Scientist: What surface does this 80-residue minibinder cover on its target, a bacterial lactoylglutathione lyase?

The target sequence is MLTHAPMTTILPVKDLSRACDFYGKTLGLSATGLQADGKFLFNCNGGAVLALFPKPEGTRAEHTAVSFRVDDIVSEIRDLESRGVKFQDYDLPGFKTVGHVCVLGSEKAAWFNDPEGNILCLHEDVGAR

The binder starts as SNEDEEEVFEFEPEGGFTKLEVSVKKIKNGYKLTFTAEDEDGNVYTSKATVGKNFDLTDDLIEQYAKIYKKFFEVEKLSR

Co-folded model of the target and the binder:
């Protein structure tokens, strides 16, 4: 049973030092450090872990690898832009960003990349409150 | 002896440091890395890590780890 097991997200990186600067300095995650298997770990809220592993080929994935839940997506976008993050924009039938934000039924979402090309997301839940 | 030879890598010290080095010591099940920086006031900053014997610890990775730990030491220095 994995009901109570916290998750570790593992992302491939070619340039580990640049990636660590992005996740640590730019995104503000607290580093745990280098592990015996060569991964570099960051602590996330709720006991979650983000792990960077050195991979010469880098990422081949073209899907969203990680999404961070935020309380105010517009405010978070402005903060991350001030730190140098560039958000992706889309203008497809039924899938359009306005101010970097796409409304997807029950949530608002915004996308950006890490320096390695891994796709990251912010989401804000759309609720009555 | 119970210890293997230690190899020391020196890197360009920047950001108010006068020394940045990584000591790599082979141990039974891998490598022990010691990251050391010194600043202009003679303060010493040290961190240690271990990687397993099956991990391909290249010179390029050692340099990348040194850059990462230098940034940690920069933060530690600012907190003093």
């Amino acid at each position: 049973m994995l009901t109570h097991a916290p998750m570790t997200t593992i992302l491939p990186v070619k340039d580990l030092s640049r990636a660590c600067d992005f996740y640590g300095k730019t995104l503000g995650l607290s580093a745990t450090g280098l592990q015996a298997d060569g991964k570099f770990l960051f602590n996330c809220n709720g006991g979650a872990v983000l792990a960077l592993f050195p991979k010469p080929e880098g990422t081949r994935a073209e899907h969203t690898a990680v999404s961070f839940r935020v309380d105010d997506i517009v405010s978070e976008i402005r903060d991350l832009e001030s730190r140098g993050v560039k958000f992706q924009d889309y203008d497809l039938p039924g899938f359009k960003t306005v101010g970097h934000v796409c409304v997807l039924g029950s949530e608002k979402a915004a996308w950006f990349n890490d320096p390695e090309g891994n796709i990251l997301c912010l989401h804000e839940d759309v609720g009555a409150r | 002896s119970n210890e293997d030879e230690e190899e020391v890598f020196e890197f360009e010290p920047e950001g108010g440091f006068t020394k940045l080095e990584v000591s790599v010591k082979k141990i039974k099940n891998g490598y022990k890395l010691t990251f050391t920086a010194e600043d202009e006031d003679g303060n010493v900053y040290t961190s240690k890590a271990t990687v397993g014997k099956n991990f391909d610890l290249t010179d390029d990775l050692i340099e990348q780890y040194a850059k990462i730990y230098k940034k940690f030491f920069e933060v530690e220095k600012l907190s003093r």

Colleague: The patch spans a helical stretch, including L16, S17, C20 and D21, and neighbouring strands carrying L34, F40 and P54, with a loop at A36 and D37. It mixes hydrophobic side chains, acidic groups and backbone available for hydrogen bonding. All structures and binding outcomes here are computed predictions, not measurements.

Scientist: The first step is G52→E, in the binder's fourth strand. What happens?

Colleague: Predicted affinity increases, and this becomes the working design. The starting binder has no reliable placement on the target. Now its E52 lies against target A36 and D37 and forms a backbone-to-backbone hydrogen bond with A36. That bond needs no particular side chain, so the benefit may come from replacing flexible glycine with a residue that steadies the strand.

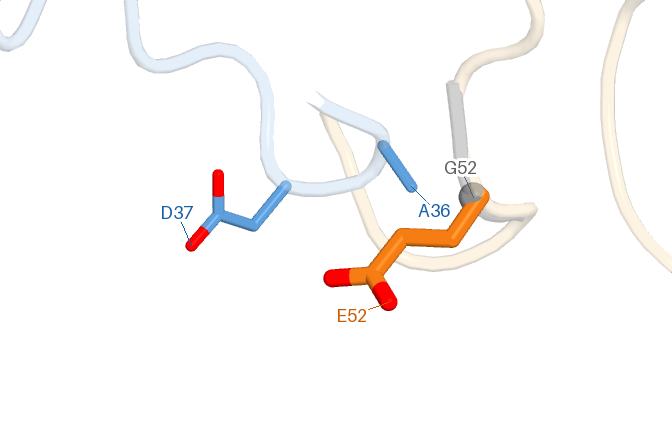
G52→E beside target A36 and D37, with the old residue in gray, the new one in orange and target residues in blue. Dashes in these pictures mark polar contacts in a single prediction; a bond that most other predictions lack is treated as absent in the text.

Scientist: What about V51→T, next door?

Colleague: It comes out behind in the prediction. Binder V51 rests against target L34, whereas the threonine variant has no dependable binding arrangement. Threonine is shaped like valine but swaps a methyl for a hydroxyl, which probably suits the greasy leucine less well.

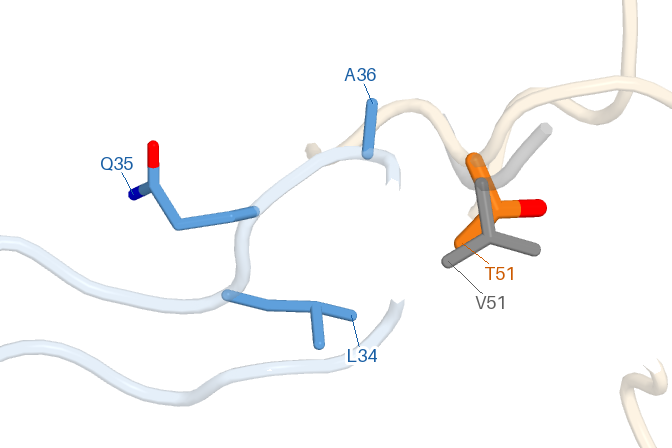
V51→T with target L34, Q35 and A36.

Scientist: And L61→I, in the binder's first helix?

Colleague: That mutation is predicted to destabilize the complex, so leucine stays. L61 meets the ring of target P54, and with isoleucine the binder's placement becomes uncertain. Both are hydrophobic, but isoleucine branches closer to the backbone, which may fit the helix or the proline less comfortably.

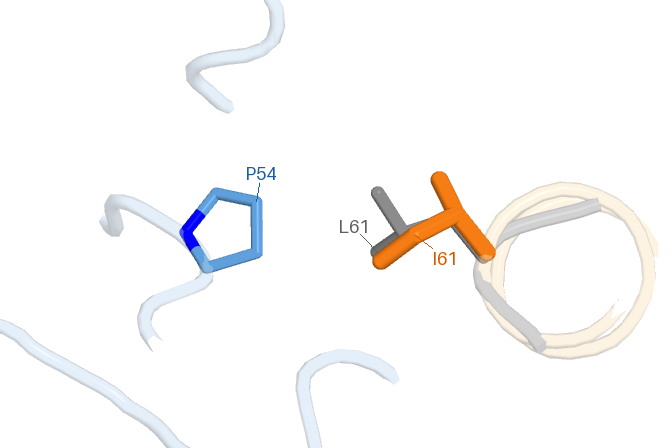
L61→I with target P54.

Scientist: How does E52→D fare?

Colleague: Predicted affinity is about the same, and the working design keeps glutamate. The shorter aspartate retains the backbone bond and contact with target A36 but gives up D37, while binder K71 gains contact with target D21. Reaching D37 from here appears optional.

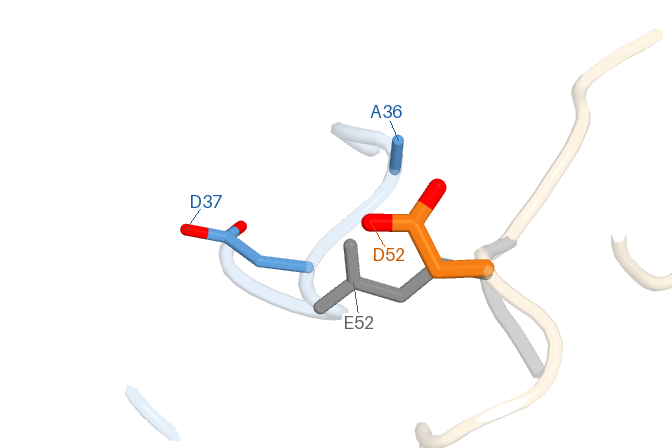
E52→D with target A36 and D37.

Scientist: Suppose E52→A comes together with Y65→F, in the first helix.

Colleague: Predicted affinity decreases, and the pair is dropped. Binder Y65 sits against target L16 and L34 and hydrogen-bonds to the backbone of G38; the variant finds no clear position. Phenylalanine lacks the hydroxyl for that bond, a plausible cause, but alanine also trims the side chain beside target A36 and D37, so the effects cannot be separated.

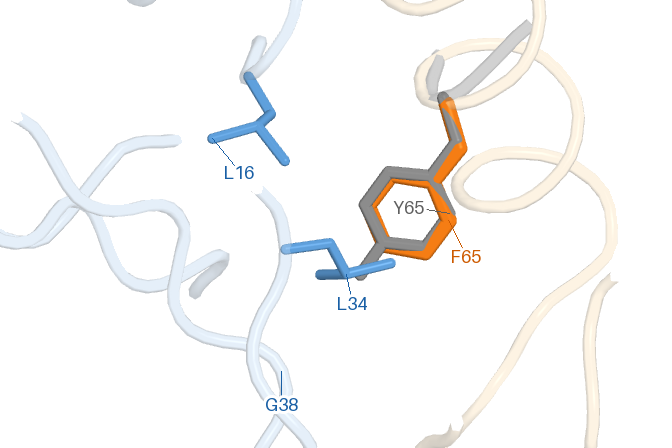
Y65→F with target L16, L34 and G38.

Scientist: Back on the strand, what does V51→L do?

Colleague: It comes out roughly level in the prediction, so valine remains. Leucine keeps the contact with target L34 and also reaches A36, and binder K71 meets target D21. The additions bring no evident gain. Set beside threonine, this suggests that hydrophobic character matters more here than exact shape.

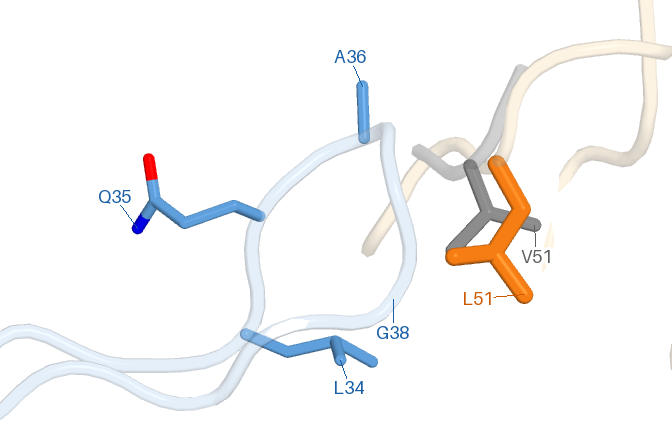
V51→L with target L34, Q35, A36 and G38.

Scientist: The next step combines E52→I and Y65→L. What is the result?

Colleague: The pair falls behind the working design in the prediction, with no trustworthy arrangement on the target. Leucine is hydrophobic, but offers neither tyrosine's broad ring for target L16 and L34 nor its hydroxyl for G38. Suspicion again falls on losing Y65, although the isoleucine could contribute.

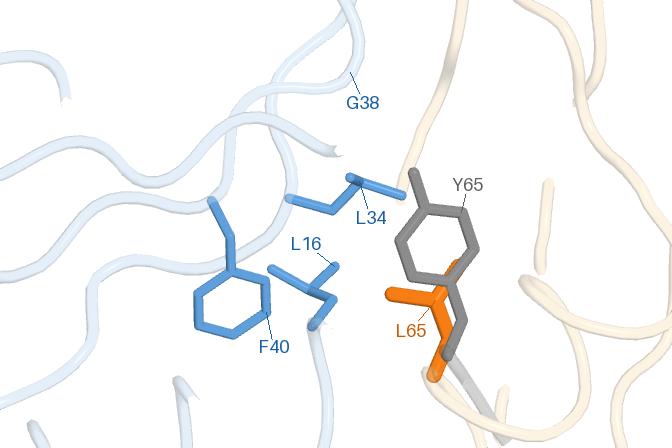
Y65→L with target L16, L34, G38 and F40.

Scientist: What about Y65→F with Y69→G, both in the first helix?

Colleague: Predicted affinity decreases sharply, and neither is kept. Binder Y69 only grazes target L34 beforehand, and the variant cannot be placed with any certainty. Glycine removes a whole ring and tends to loosen helices, which may compound the loss of the bond from Y65 to target G38.

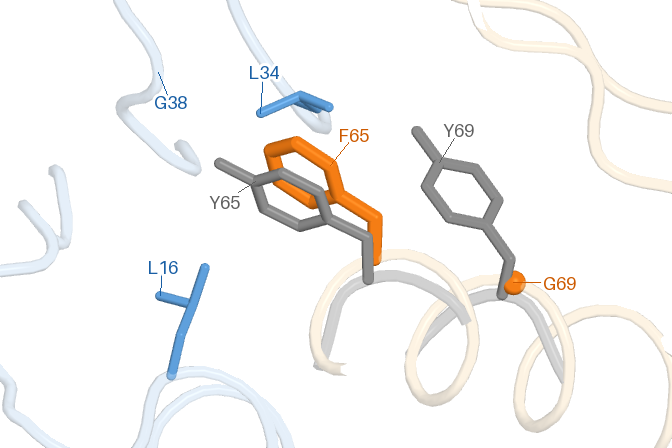
Y65→F and Y69→G overlaid on the earlier design's placement, with target L16, L34 and G38.

Scientist: And E52→N alone?

Colleague: The complex's predicted stability hardly moves, and E52 stays. Like aspartate, asparagine preserves the backbone bond and contact with target A36 without touching D37. Since it is neutral, a negative charge seems unnecessary at this position.

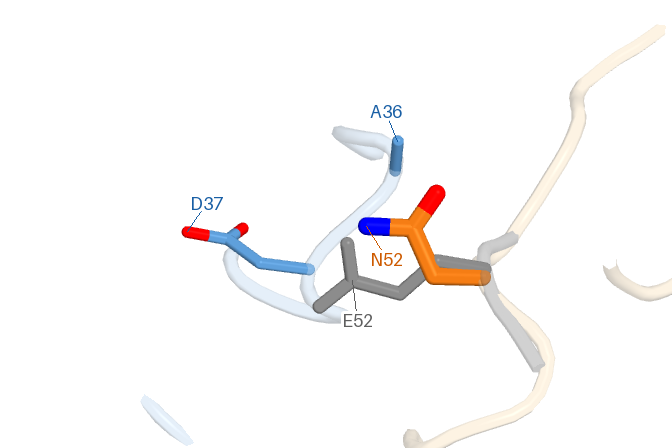
E52→N with target A36 and D37.

Scientist: What comes of D56→E, in a binder loop?

Colleague: Predicted affinity is essentially unchanged, so the mutation is not adopted. Neither residue makes lasting contact with the target. Lengthening the side chain while keeping its charge presumably alters little that the interface depends on.

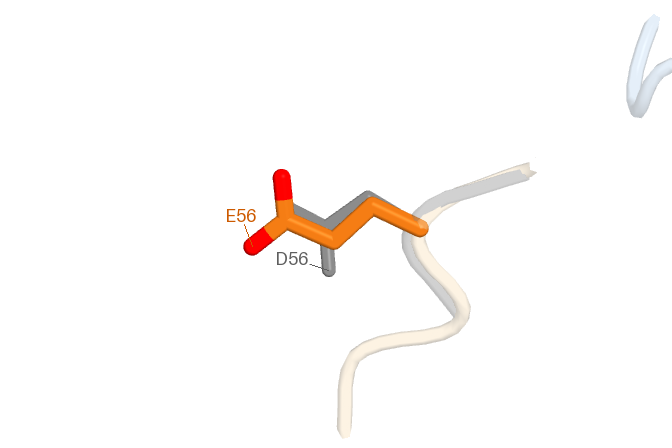
D56→E, with no target residue near enough to show.

Scientist: How about A49→L plus E52→Y, both in the fourth strand?

Colleague: Together they are predicted to destabilize the complex greatly, and both are discarded. In the working design, the small A49 touches target L34 while E52 holds the A36 backbone; the variant has no settled binding mode. Leucine might crowd L34, or tyrosine might disturb the loop contact. This step cannot distinguish the two.

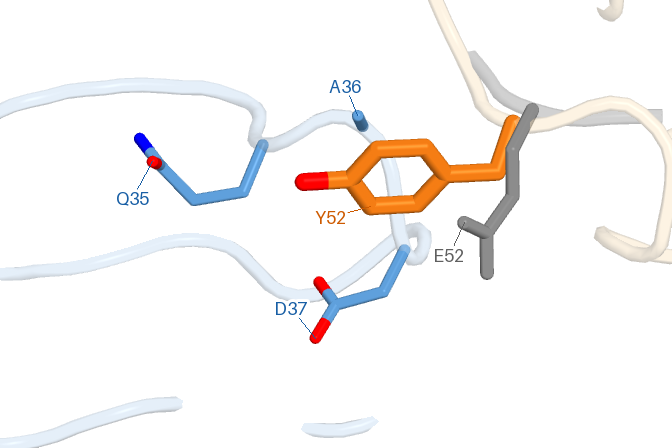
E52→Y overlaid on the earlier design's placement, with target Q35, A36 and D37.

Scientist: What does the loop mutation F55→R do?

Colleague: It about ties in the prediction, and phenylalanine is retained. F55 lies across target D37, G38 and P54, whereas arginine merely brushes D37. Binder E52 also loses D37, while K71 gains target D21. The ring appears replaceable, yet a positive charge near the acidic D37 brings no net advantage.

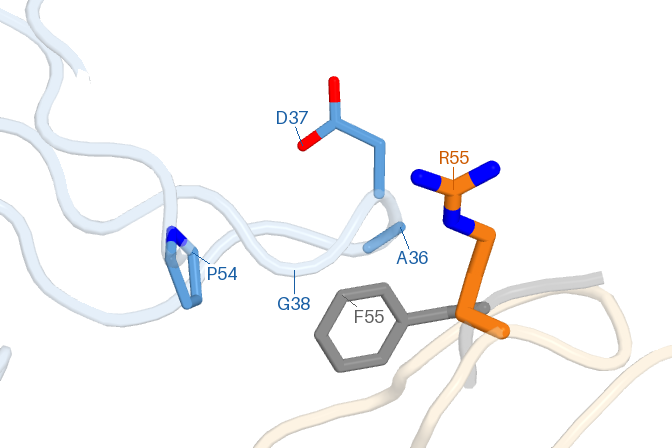
F55→R with target A36, D37, G38 and P54.

Scientist: And F55→Y together with Q64→R, in the first helix?

Colleague: That variant comes out far behind in the prediction and is set aside. Binder Q64 touches target D15 and L16 and hydrogen-bonds to the backbone of L16 and S17. After the mutations, no convincing interface emerges. Since position 55 tolerates arginine, disrupting the glutamine's bonds seems the likelier cause, though tyrosine's added hydroxyl could also interfere.

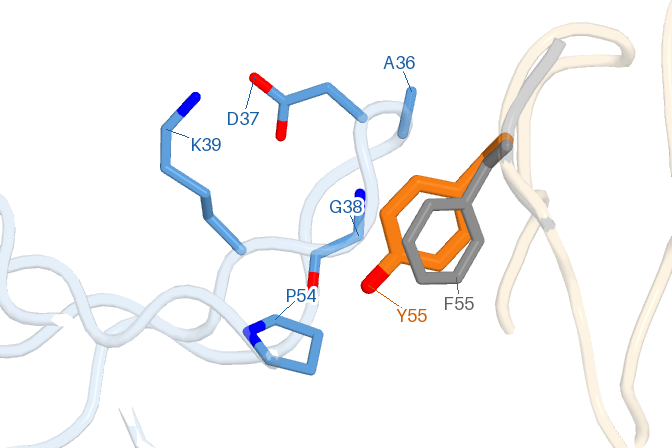
F55→Y with target A36, D37, G38, K39 and P54.

Scientist: Further along that helix, what about I68→A?

Colleague: It is predicted to stabilize the complex, and it joins the working design. Isoleucine contacts target L16, S17, C20 and F40; alanine keeps C20 and F40. Meanwhile, binder Y69 settles against target L34 and F40 and hydrogen-bonds to the L34 backbone, although binder E52 loses target D37 and binder F55 loses target P54. Alanine favors helices, and its small size may let this one seat in a way that engages the neighbouring tyrosine.

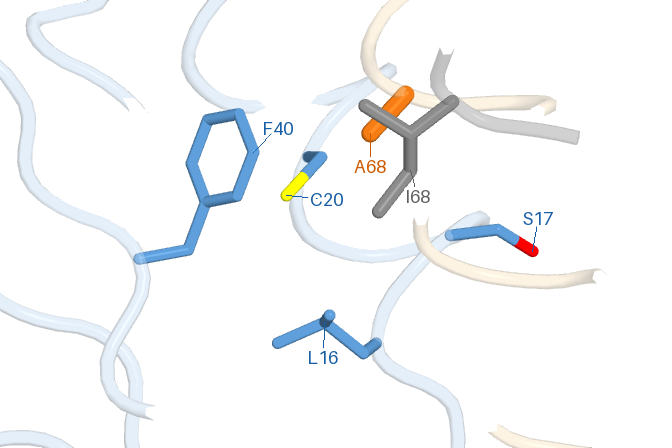
I68→A with target L16, S17, C20 and F40.

Scientist: What happens with F72→V and V75→I, in the same helix?

Colleague: Predicted affinity increases substantially, and both are carried forward. V72 keeps the contacts that phenylalanine makes with target A31 and F40. I75 reaches target G24 and K25, where V75 has no consistent contact. Binder E74 also comes near target D21, a potentially repulsive pairing. Less bulk at 72 and more reach at 75 may fit the helix better to this surface, but neither mutation can be credited alone.

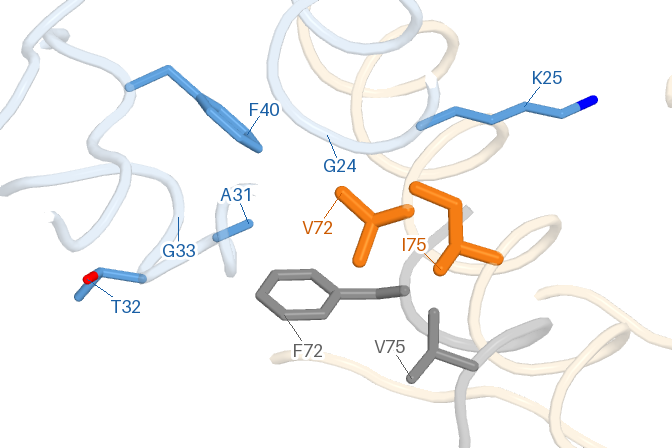
F72→V and V75→I with target residues including G24, K25, A31 and F40.

Scientist: And T50→S, in the fourth strand?

Colleague: The prediction shows no real difference, so threonine stays. Either residue only skims target Q35 and A36, which suggests that threonine's extra methyl does little at the interface.

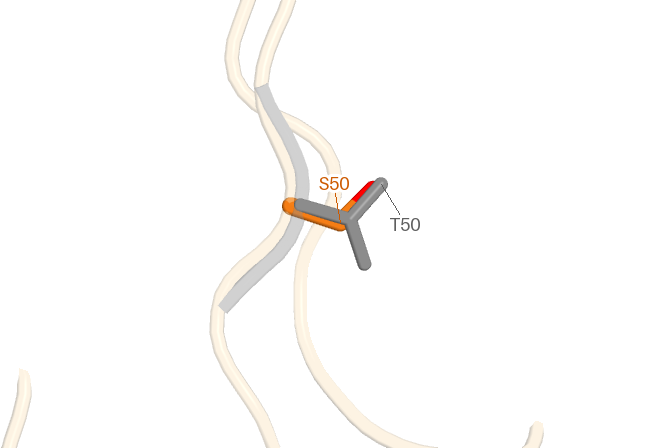
T50→S, shown without target residues.

Scientist: What does E52→Y do by itself?

Colleague: Predicted affinity holds about steady, and the working design keeps E52. Tyrosine preserves the backbone bond and contact with target A36 and adds D37, while binder V51 also reaches A36. This tolerance fits a role resting mainly on the backbone. It also points toward A49→L as the problem in the earlier pair, though the binder's helix has changed since then.

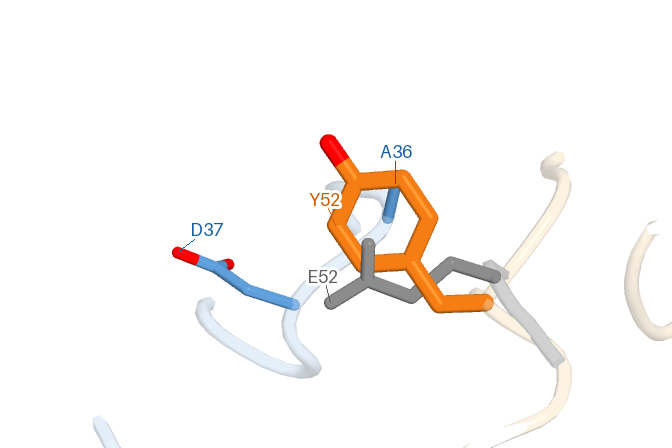
E52→Y with target A36 and D37.

Scientist: Which design is best overall?

Colleague: The one carrying G52→E, I68→A, F72→V and V75→I. It comes out far ahead of the start in the prediction, with a confidently modelled interface.

Its sequence is SNEDEEEVFEFEPEGGFTKLEVSVKKIKNGYKLTFTAEDEDGNVYTSKATVEKNFDLTDDLIEQYAKAYKKVFEIEKLSR

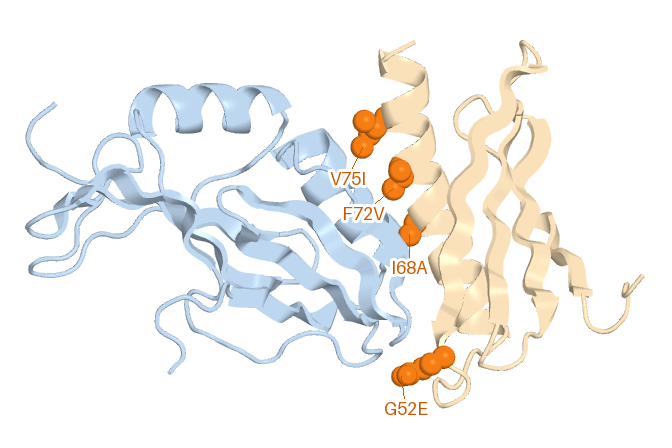
The whole final complex, with the target in pale blue, the binder in pale orange and side chains that differ from the start as orange spheres.

Scientist: So what does this target want from a binder?

Colleague: The predictions favor hydrophobic cover for target L34 and F40, supported by hydrogen bonds to the target's backbone. Binder F35, A49, V51, Y65 and Y69 surround L34, and the two tyrosines bond to target G38 and L34, respectively. Position 51 suits valine or leucine. Position 52 bonds through its backbone to target A36 and accepts glutamate, aspartate, asparagine or tyrosine.

Along the binder's helix, they favor leucine at 61 against target P54, a small alanine at 68 against L16, C20 and F40, and the combination of valine at 72, against A31 and F40, with isoleucine at 75, against G24 and K25.

They disfavor glycine at binder position 52, polar threonine at 51 and isoleucine at 61. Enlarging A49 or replacing Q64, Y65 or Y69 also looks risky, though that evidence comes only from paired mutations. Extra contacts alone often leave predicted affinity unchanged, so fit appears to matter more than bulk.